The starting design is a 66-residue, three-helix minibinder against an AdoMet activation domain-containing protein from Bacteroidota. Every structure and binding outcome here is computed, not measured.

Target sequence: MPHLFRNYLKTIVPMIHNYQFNFQELDISKNEISELLGFNGEEMPEPFGSYLEEACQDAARLCDIRGAVYISENIEFISNNSAFTIDGQFFDAGKLISRQLKKATSLALFICTAGEGISKKSQALLHGDDPAKGYVYDVLGSITVETAMDKIQRQLREELSATGEKLTNRYSPGYCDWSVAHQHKLFSFFPENHCGISVNSSALMHPIKSVSGVIGIGKEVKFNKYHCEMCTSETCIYRNLRSRAEKIF

Starting binder: MEFLKAAVRRLLKPINPGYRINIDSSTVSVLIELLEKSKDDDSEEIEEMLEMVQKAQEYIDEIIKQ

Helix 2 makes much of the contact, running from N22 and I23 to K37 and pressing against target L126, Y135 and D138. Helix 1 sets F3 against target F48, A132 and Y135. The loop between them reaches target S172 and E146, while I64 in helix 3 rests on target S202 and L204.

## Candidate 1: L34F + I64G

Judged against the starting design, the L34F + I64G variant's predicted hold on the target is looser. In helix 2, F34 trades leucine's contacts with target P131 and Y135 for A132. Lacking a side chain, G64 gives up the packing on target S202 and L204. Either change could be responsible.

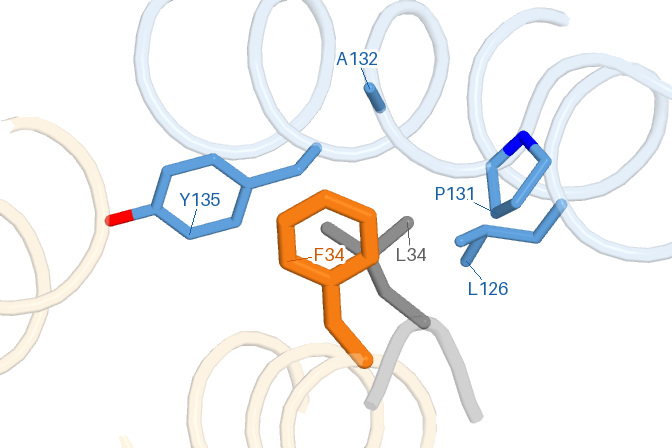
L34F near target P131, A132 and Y135, with the old side chain gray, the new one orange and target residues blue. Only one of the repeated predictions is pictured each time, with dashes for its possible hydrogen bonds; a bond that most other predictions lack is treated as absent in the text.

## Candidate 2: L34F + K37L

L34F + K37L makes predicted binding essentially no different, so the start remains the running best. This time F34 keeps target P131 and Y135 while adding A132. L37 still touches target P131 but cannot make lysine's hydrogen bond to the L126 backbone. The gain and loss may cancel.

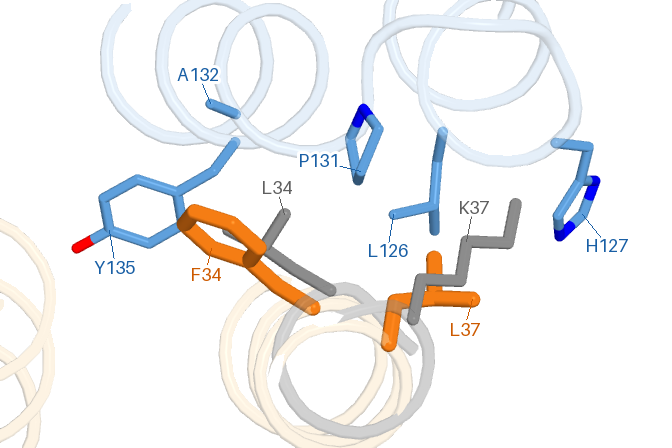
L34F + K37L beside target L126, P131 and Y135.

## Candidate 3: S26L + T27I

If S26L + T27I goes ahead, the running best is expected to remain the better binder. Both original helix 2 hydroxyls hydrogen-bond to target D138, and S26 also bonds to target K209. The replacements instead touch target Q123 and Y135, respectively, and the pose shifts. Hydrocarbon probably suits this charged patch poorly.

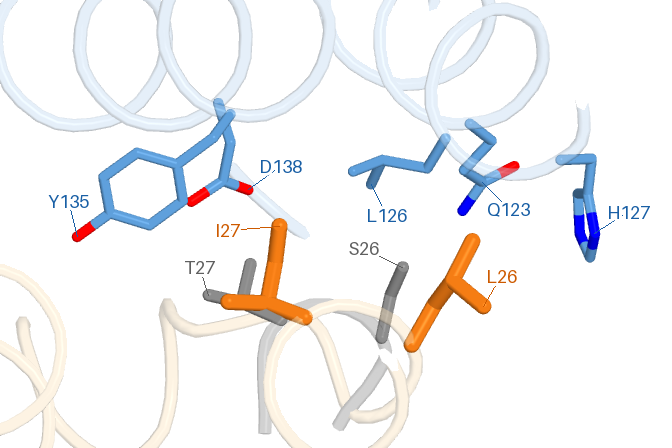
S26L + T27I near target Q123, Y135 and D138, with the old binder laid onto the new pose.

## Candidate 4: R10Y + V30F

As a variant of the running best, R10Y + V30F is a weaker binder in the prediction. Position 10 in helix 1 exchanges a hydrogen bond to the target L36 backbone for one to S142. F30 reaches target P131 and A132 but leaves D138, and nearby E33 loses its bond to target H127. The rings may disturb more than they add.

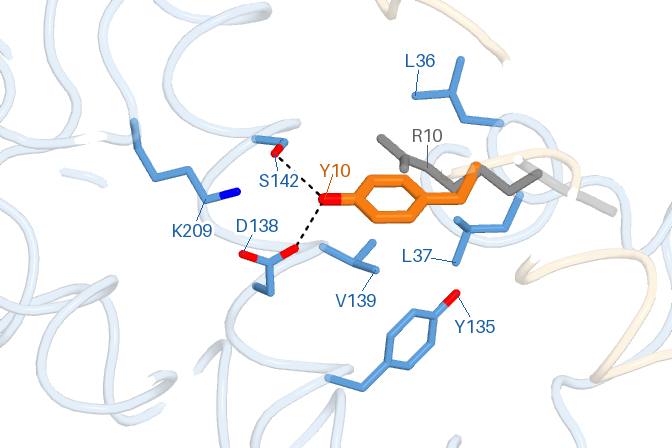
R10Y among target L36, L37, V139 and S142.

## Candidate 5: Y19G + R20S

The modelled grip of the Y19G + R20S variant loosens. In the loop, position 19 loses its backbone hydrogen bond to target S172, and position 20 its salt bridge with target E146. S20 finds new bonds to target S172 and S212, but the binder shifts and R10 leaves target L36. Neither replacement can be blamed individually.

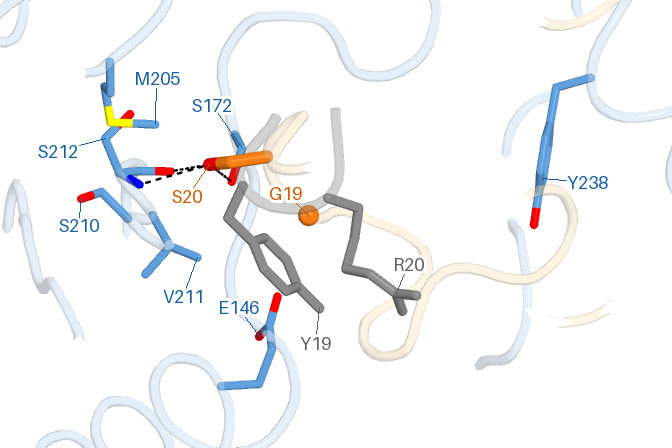
Y19G + R20S near target E146, S172, V211 and S212.

## Candidate 6: E2Y + F3Y + N22L

Carrying E2Y + F3Y + N22L, the binder is predicted to bind worse than the running best. Y2 gains contact with target F39 and P45, while position 3 loses target Y135. The N22 amide hydrogen-bonds to the backbone of target M205 and I208, which leucine's side chain cannot do, so that is a plausible cost.

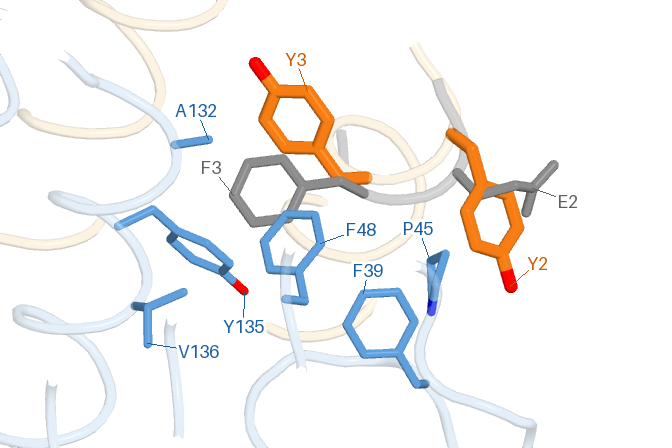
E2Y + F3Y beside target F39, P45, F48 and A132.

## Candidate 7: I23L + V30T

Judged against the running best, the I23L + V30T variant's computed hold is firmer, and both replacements carry forward. In helix 2, L23 keeps target S142, V145, E146 and K209 and adds V211, perhaps because leucine branches farther from the backbone. T30, shaped much like valine, retains target L126, Y135 and D138. Binder A7 also gains a backbone hydrogen bond to target Y135.

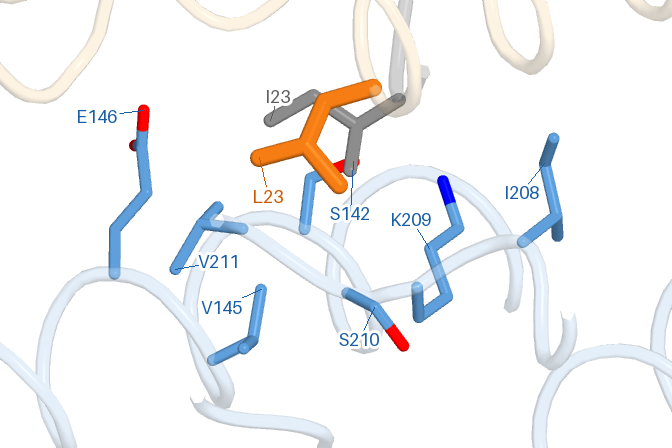
I23L among target S142, V145, E146, K209 and V211.

## Candidate 8: F3M + Y19M + E48M

F3M + Y19M + E48M makes predicted binding weaker. M3 keeps target F48 and Y135 but loses A132 and V136. Position 19 leaves target S172, Y175 and C176 for R170, while position 48 in helix 3 stays on target I248. Flexible methionine may cover these surfaces less well than the rings do.

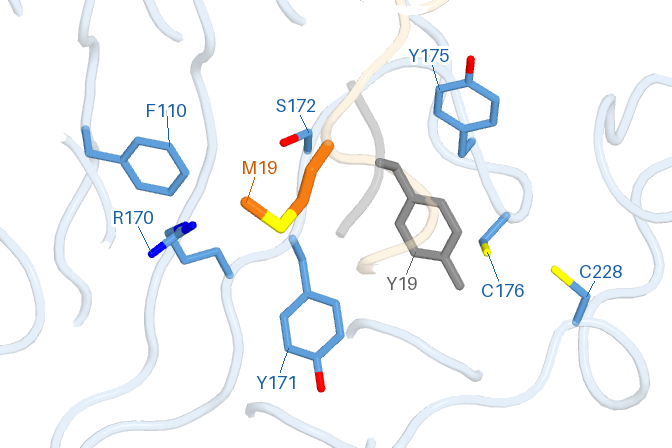
Y19M near target R170, S172, Y175 and C176.

## Candidate 9: N22M + S26I

If N22M + S26I goes ahead, the running best is predicted to stay the better binder. M22 touches target L204, and I26 touches target Q123 and I208. The price is the original hydrogen bonds to target M205, I208, D138 and K209, which nonpolar packing apparently does not repay.

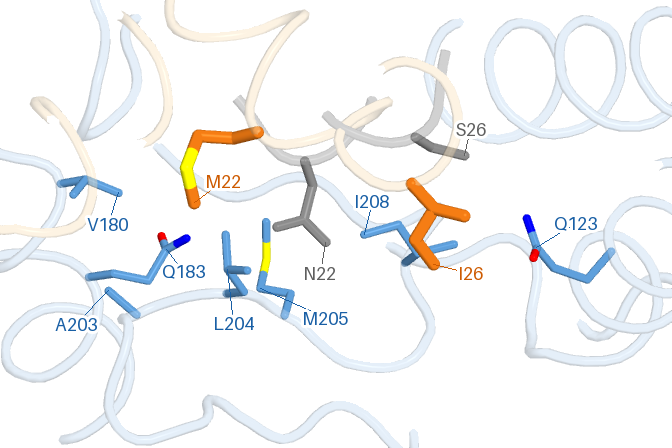
N22M + S26I beside target Q123, L204, M205 and I208.

## Candidate 10: R10Y + N22V

As a variant of the running best, R10Y + N22V is modelled as a weaker binder. Y10 keeps target L37 and adds V139. V22 still touches target M205, but asparagine's hydrogen bonds disappear again. That recurring loss suggests the amide matters, although it is never replaced alone.

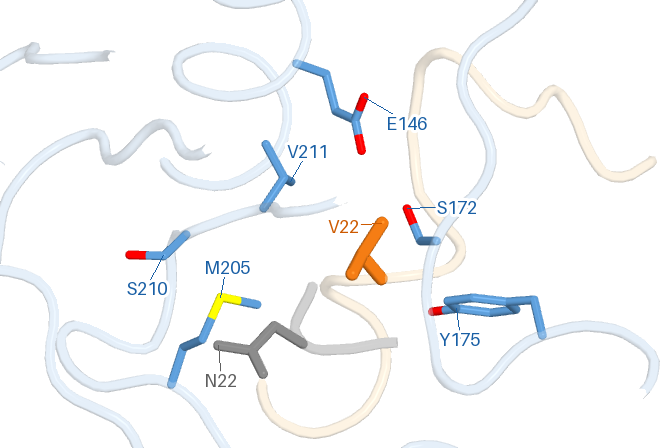
N22V near target Y175, M205 and S210, with the old binder laid onto the new pose.

## Candidate 11: R10L + L11K

The predicted grip of the R10L + L11K variant loosens sharply. In the running best, R10 lies against target L37 and L11 against target L241. Moving the positive charge along helix 1 could put it against a hydrophobic surface, but the variant cannot be placed reliably enough to tell.

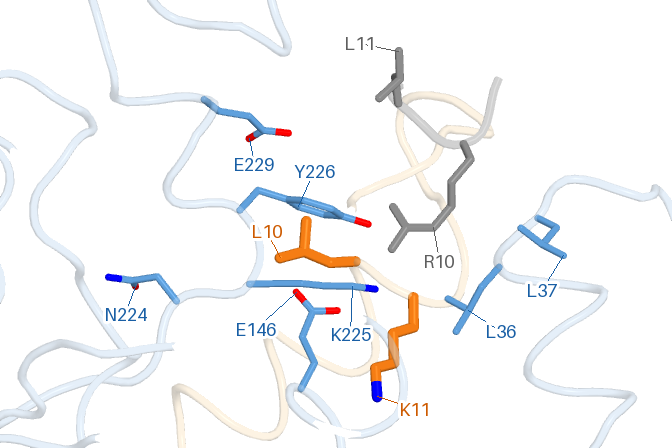
R10L + L11K laid onto the earlier pose, near target L36, L37 and Y226.

## Candidate 12: A7R + V28E

Carrying A7R + V28E, the binder is expected to bind far worse than the running best. A7 sits against target Y135, where arginine may not fit. V28 has no consistent target contact, so glutamate there might disturb the binder's own fold. Without a dependable pose, both explanations are guesses.

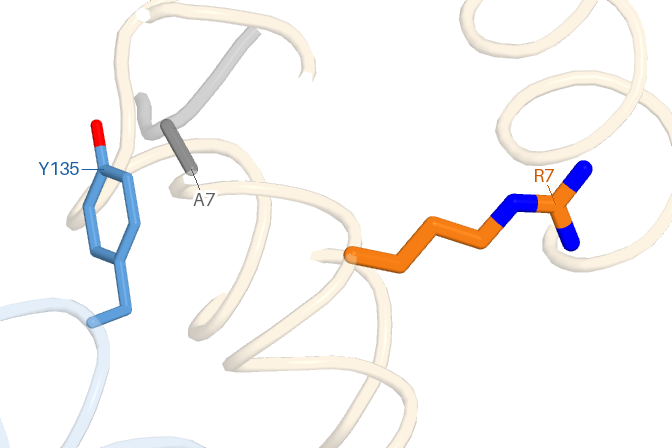
A7R laid onto the earlier pose beside target Y135.

## Candidate 13: F3W + A6F + L23Q

Judged against the running best, the F3W + A6F + L23Q variant's modelled hold is looser. F6 adds target G38, but the bulkier W3 loses target Y135 and V136. Of leucine's broad contacts, Q23 retains only target S142, suggesting that a polar amide suits this site poorly.

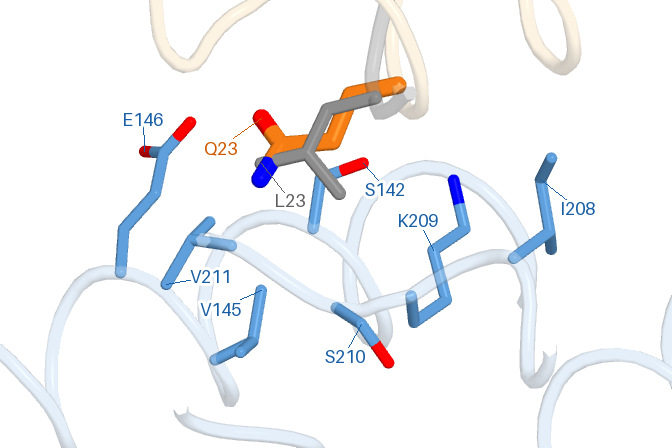
L23Q among target S142, V145, K209 and V211.

## Candidate 14: K5Y + R20S

K5Y + R20S makes predicted binding stronger, giving a new running best. Y5 stays on target F249, where an aromatic ring may pack better than lysine. S20 trades the salt bridge with target E146 for a hydrogen bond to the S210 backbone. The loop's contacts rearrange, with P17 taking over from Y19 as the backbone partner of target S172.

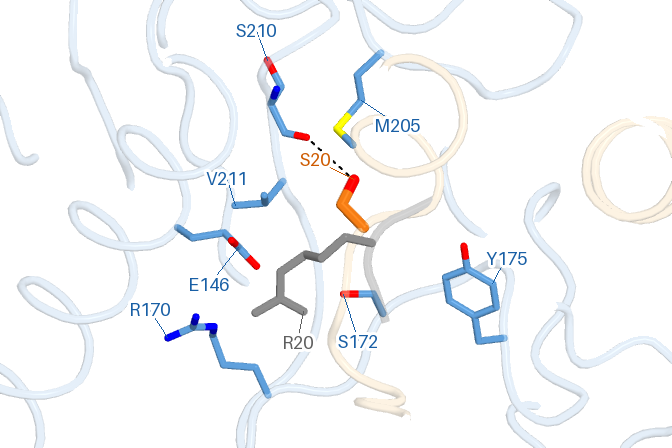
R20S near target E146, S172, S210 and V211.

## Candidate 15: A6N + P14Q

If A6N + P14Q goes ahead, the running best is expected to be roughly matched, so neither is kept. Position 6 swaps packing on target F39 for contact and a hydrogen bond with the G38 backbone, apparently an even trade. In the loop, P14 only grazes target C228, and Q14 has no lasting partner.

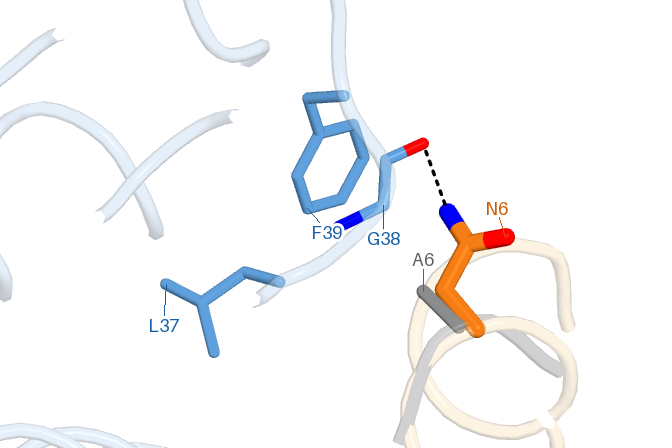
A6N beside target L37, G38 and F39.

## Candidate 16: R9K + Y19G + K55E

As a variant of the running best, R9K + Y19G + K55E is a stronger predicted binder, and all three carry forward. In helix 3, K55 lies against the like-charged target R244, whereas E55 forms a salt bridge with it and touches target L241. K9 settles onto target F249, which arginine only brushes. G19 gives up packing on target E146, while binder I15 gains target S142 and I143. The charge reversal is an appealing explanation, but it is not isolated.

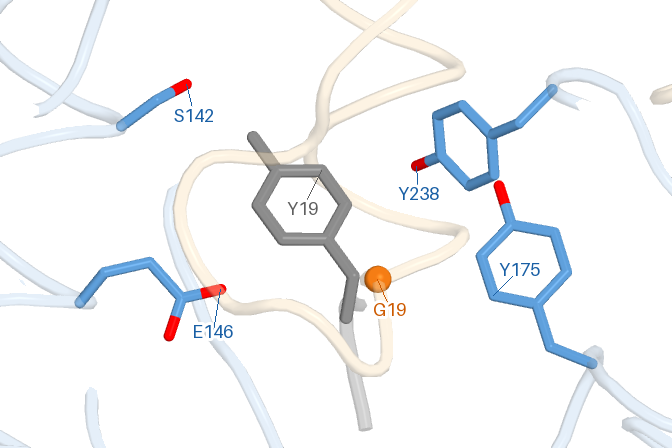
Y19G near target S142, E146, Y175 and Y238.

## Candidate 17: A6N + L12W + P17G

The computed grip of the A6N + L12W + P17G variant loosens. N6 again bonds to target G38. In helix 1, W12 keeps target A245 and F249 but loses L241. G17 exchanges proline's packing on target Y226 for backbone bonds to H227 and C228. A poorer fit at 12 or a floppier loop could outweigh those bonds.

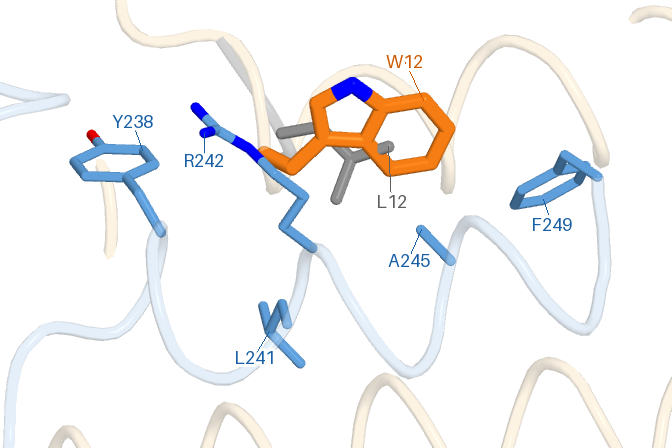
L12W beside target L241, A245 and F249.

## The overall best design

The best design is candidate 16, which carries K5Y + R9K + Y19G + R20S + I23L + V30T + K55E and is predicted to bind far better than the start.

Final binder: MEFLYAAVKRLLKPINPGGSINLDSSTVSTLIELLEKSKDDDSEEIEEMLEMVQEAQEYIDEIIKQ

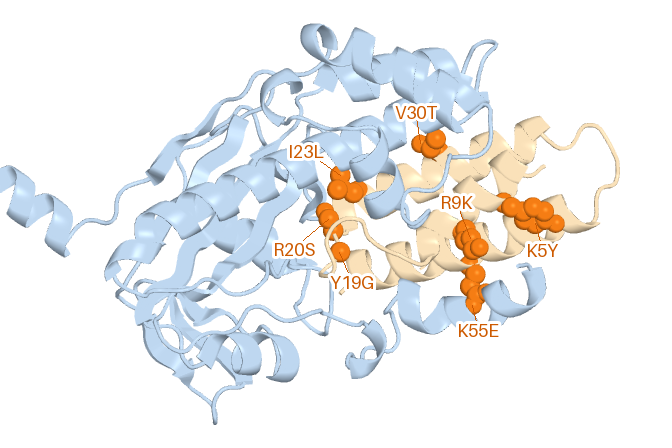
The final complex, with the target pale blue, the binder pale orange and side chains that differ from the start as orange spheres.

Because the replacements come in groups, preferences at single positions are inferences. In helix 2, the predictions favor small hydrogen-bonding side chains: N22 for the target's M205 and I208 backbone, and S26 for target D138 and K209. Beside them, they favor leucine at 23 against target V145 and V211, and compact threonine at 30.

In helix 1, the favored arrangement puts phenylalanine at 3 and alanine at 7 against target Y135, keeps R10 and L11, and gathers Y5, K9 and L12 around target F249. Helix 3 does best with an acid at 55 facing target R244 and hydrophobic I64 on target L204. Small residues at loop positions 19 and 20 depend on context, since the same pair loses in the starting design yet appears in the best.

The predictions argue against hydrophobic replacements at 22 and 26, larger rings at 3, a polar amide at 23, and positive charge at 7 or 11. Added bulk generally fares poorly where it costs an existing hydrogen bond.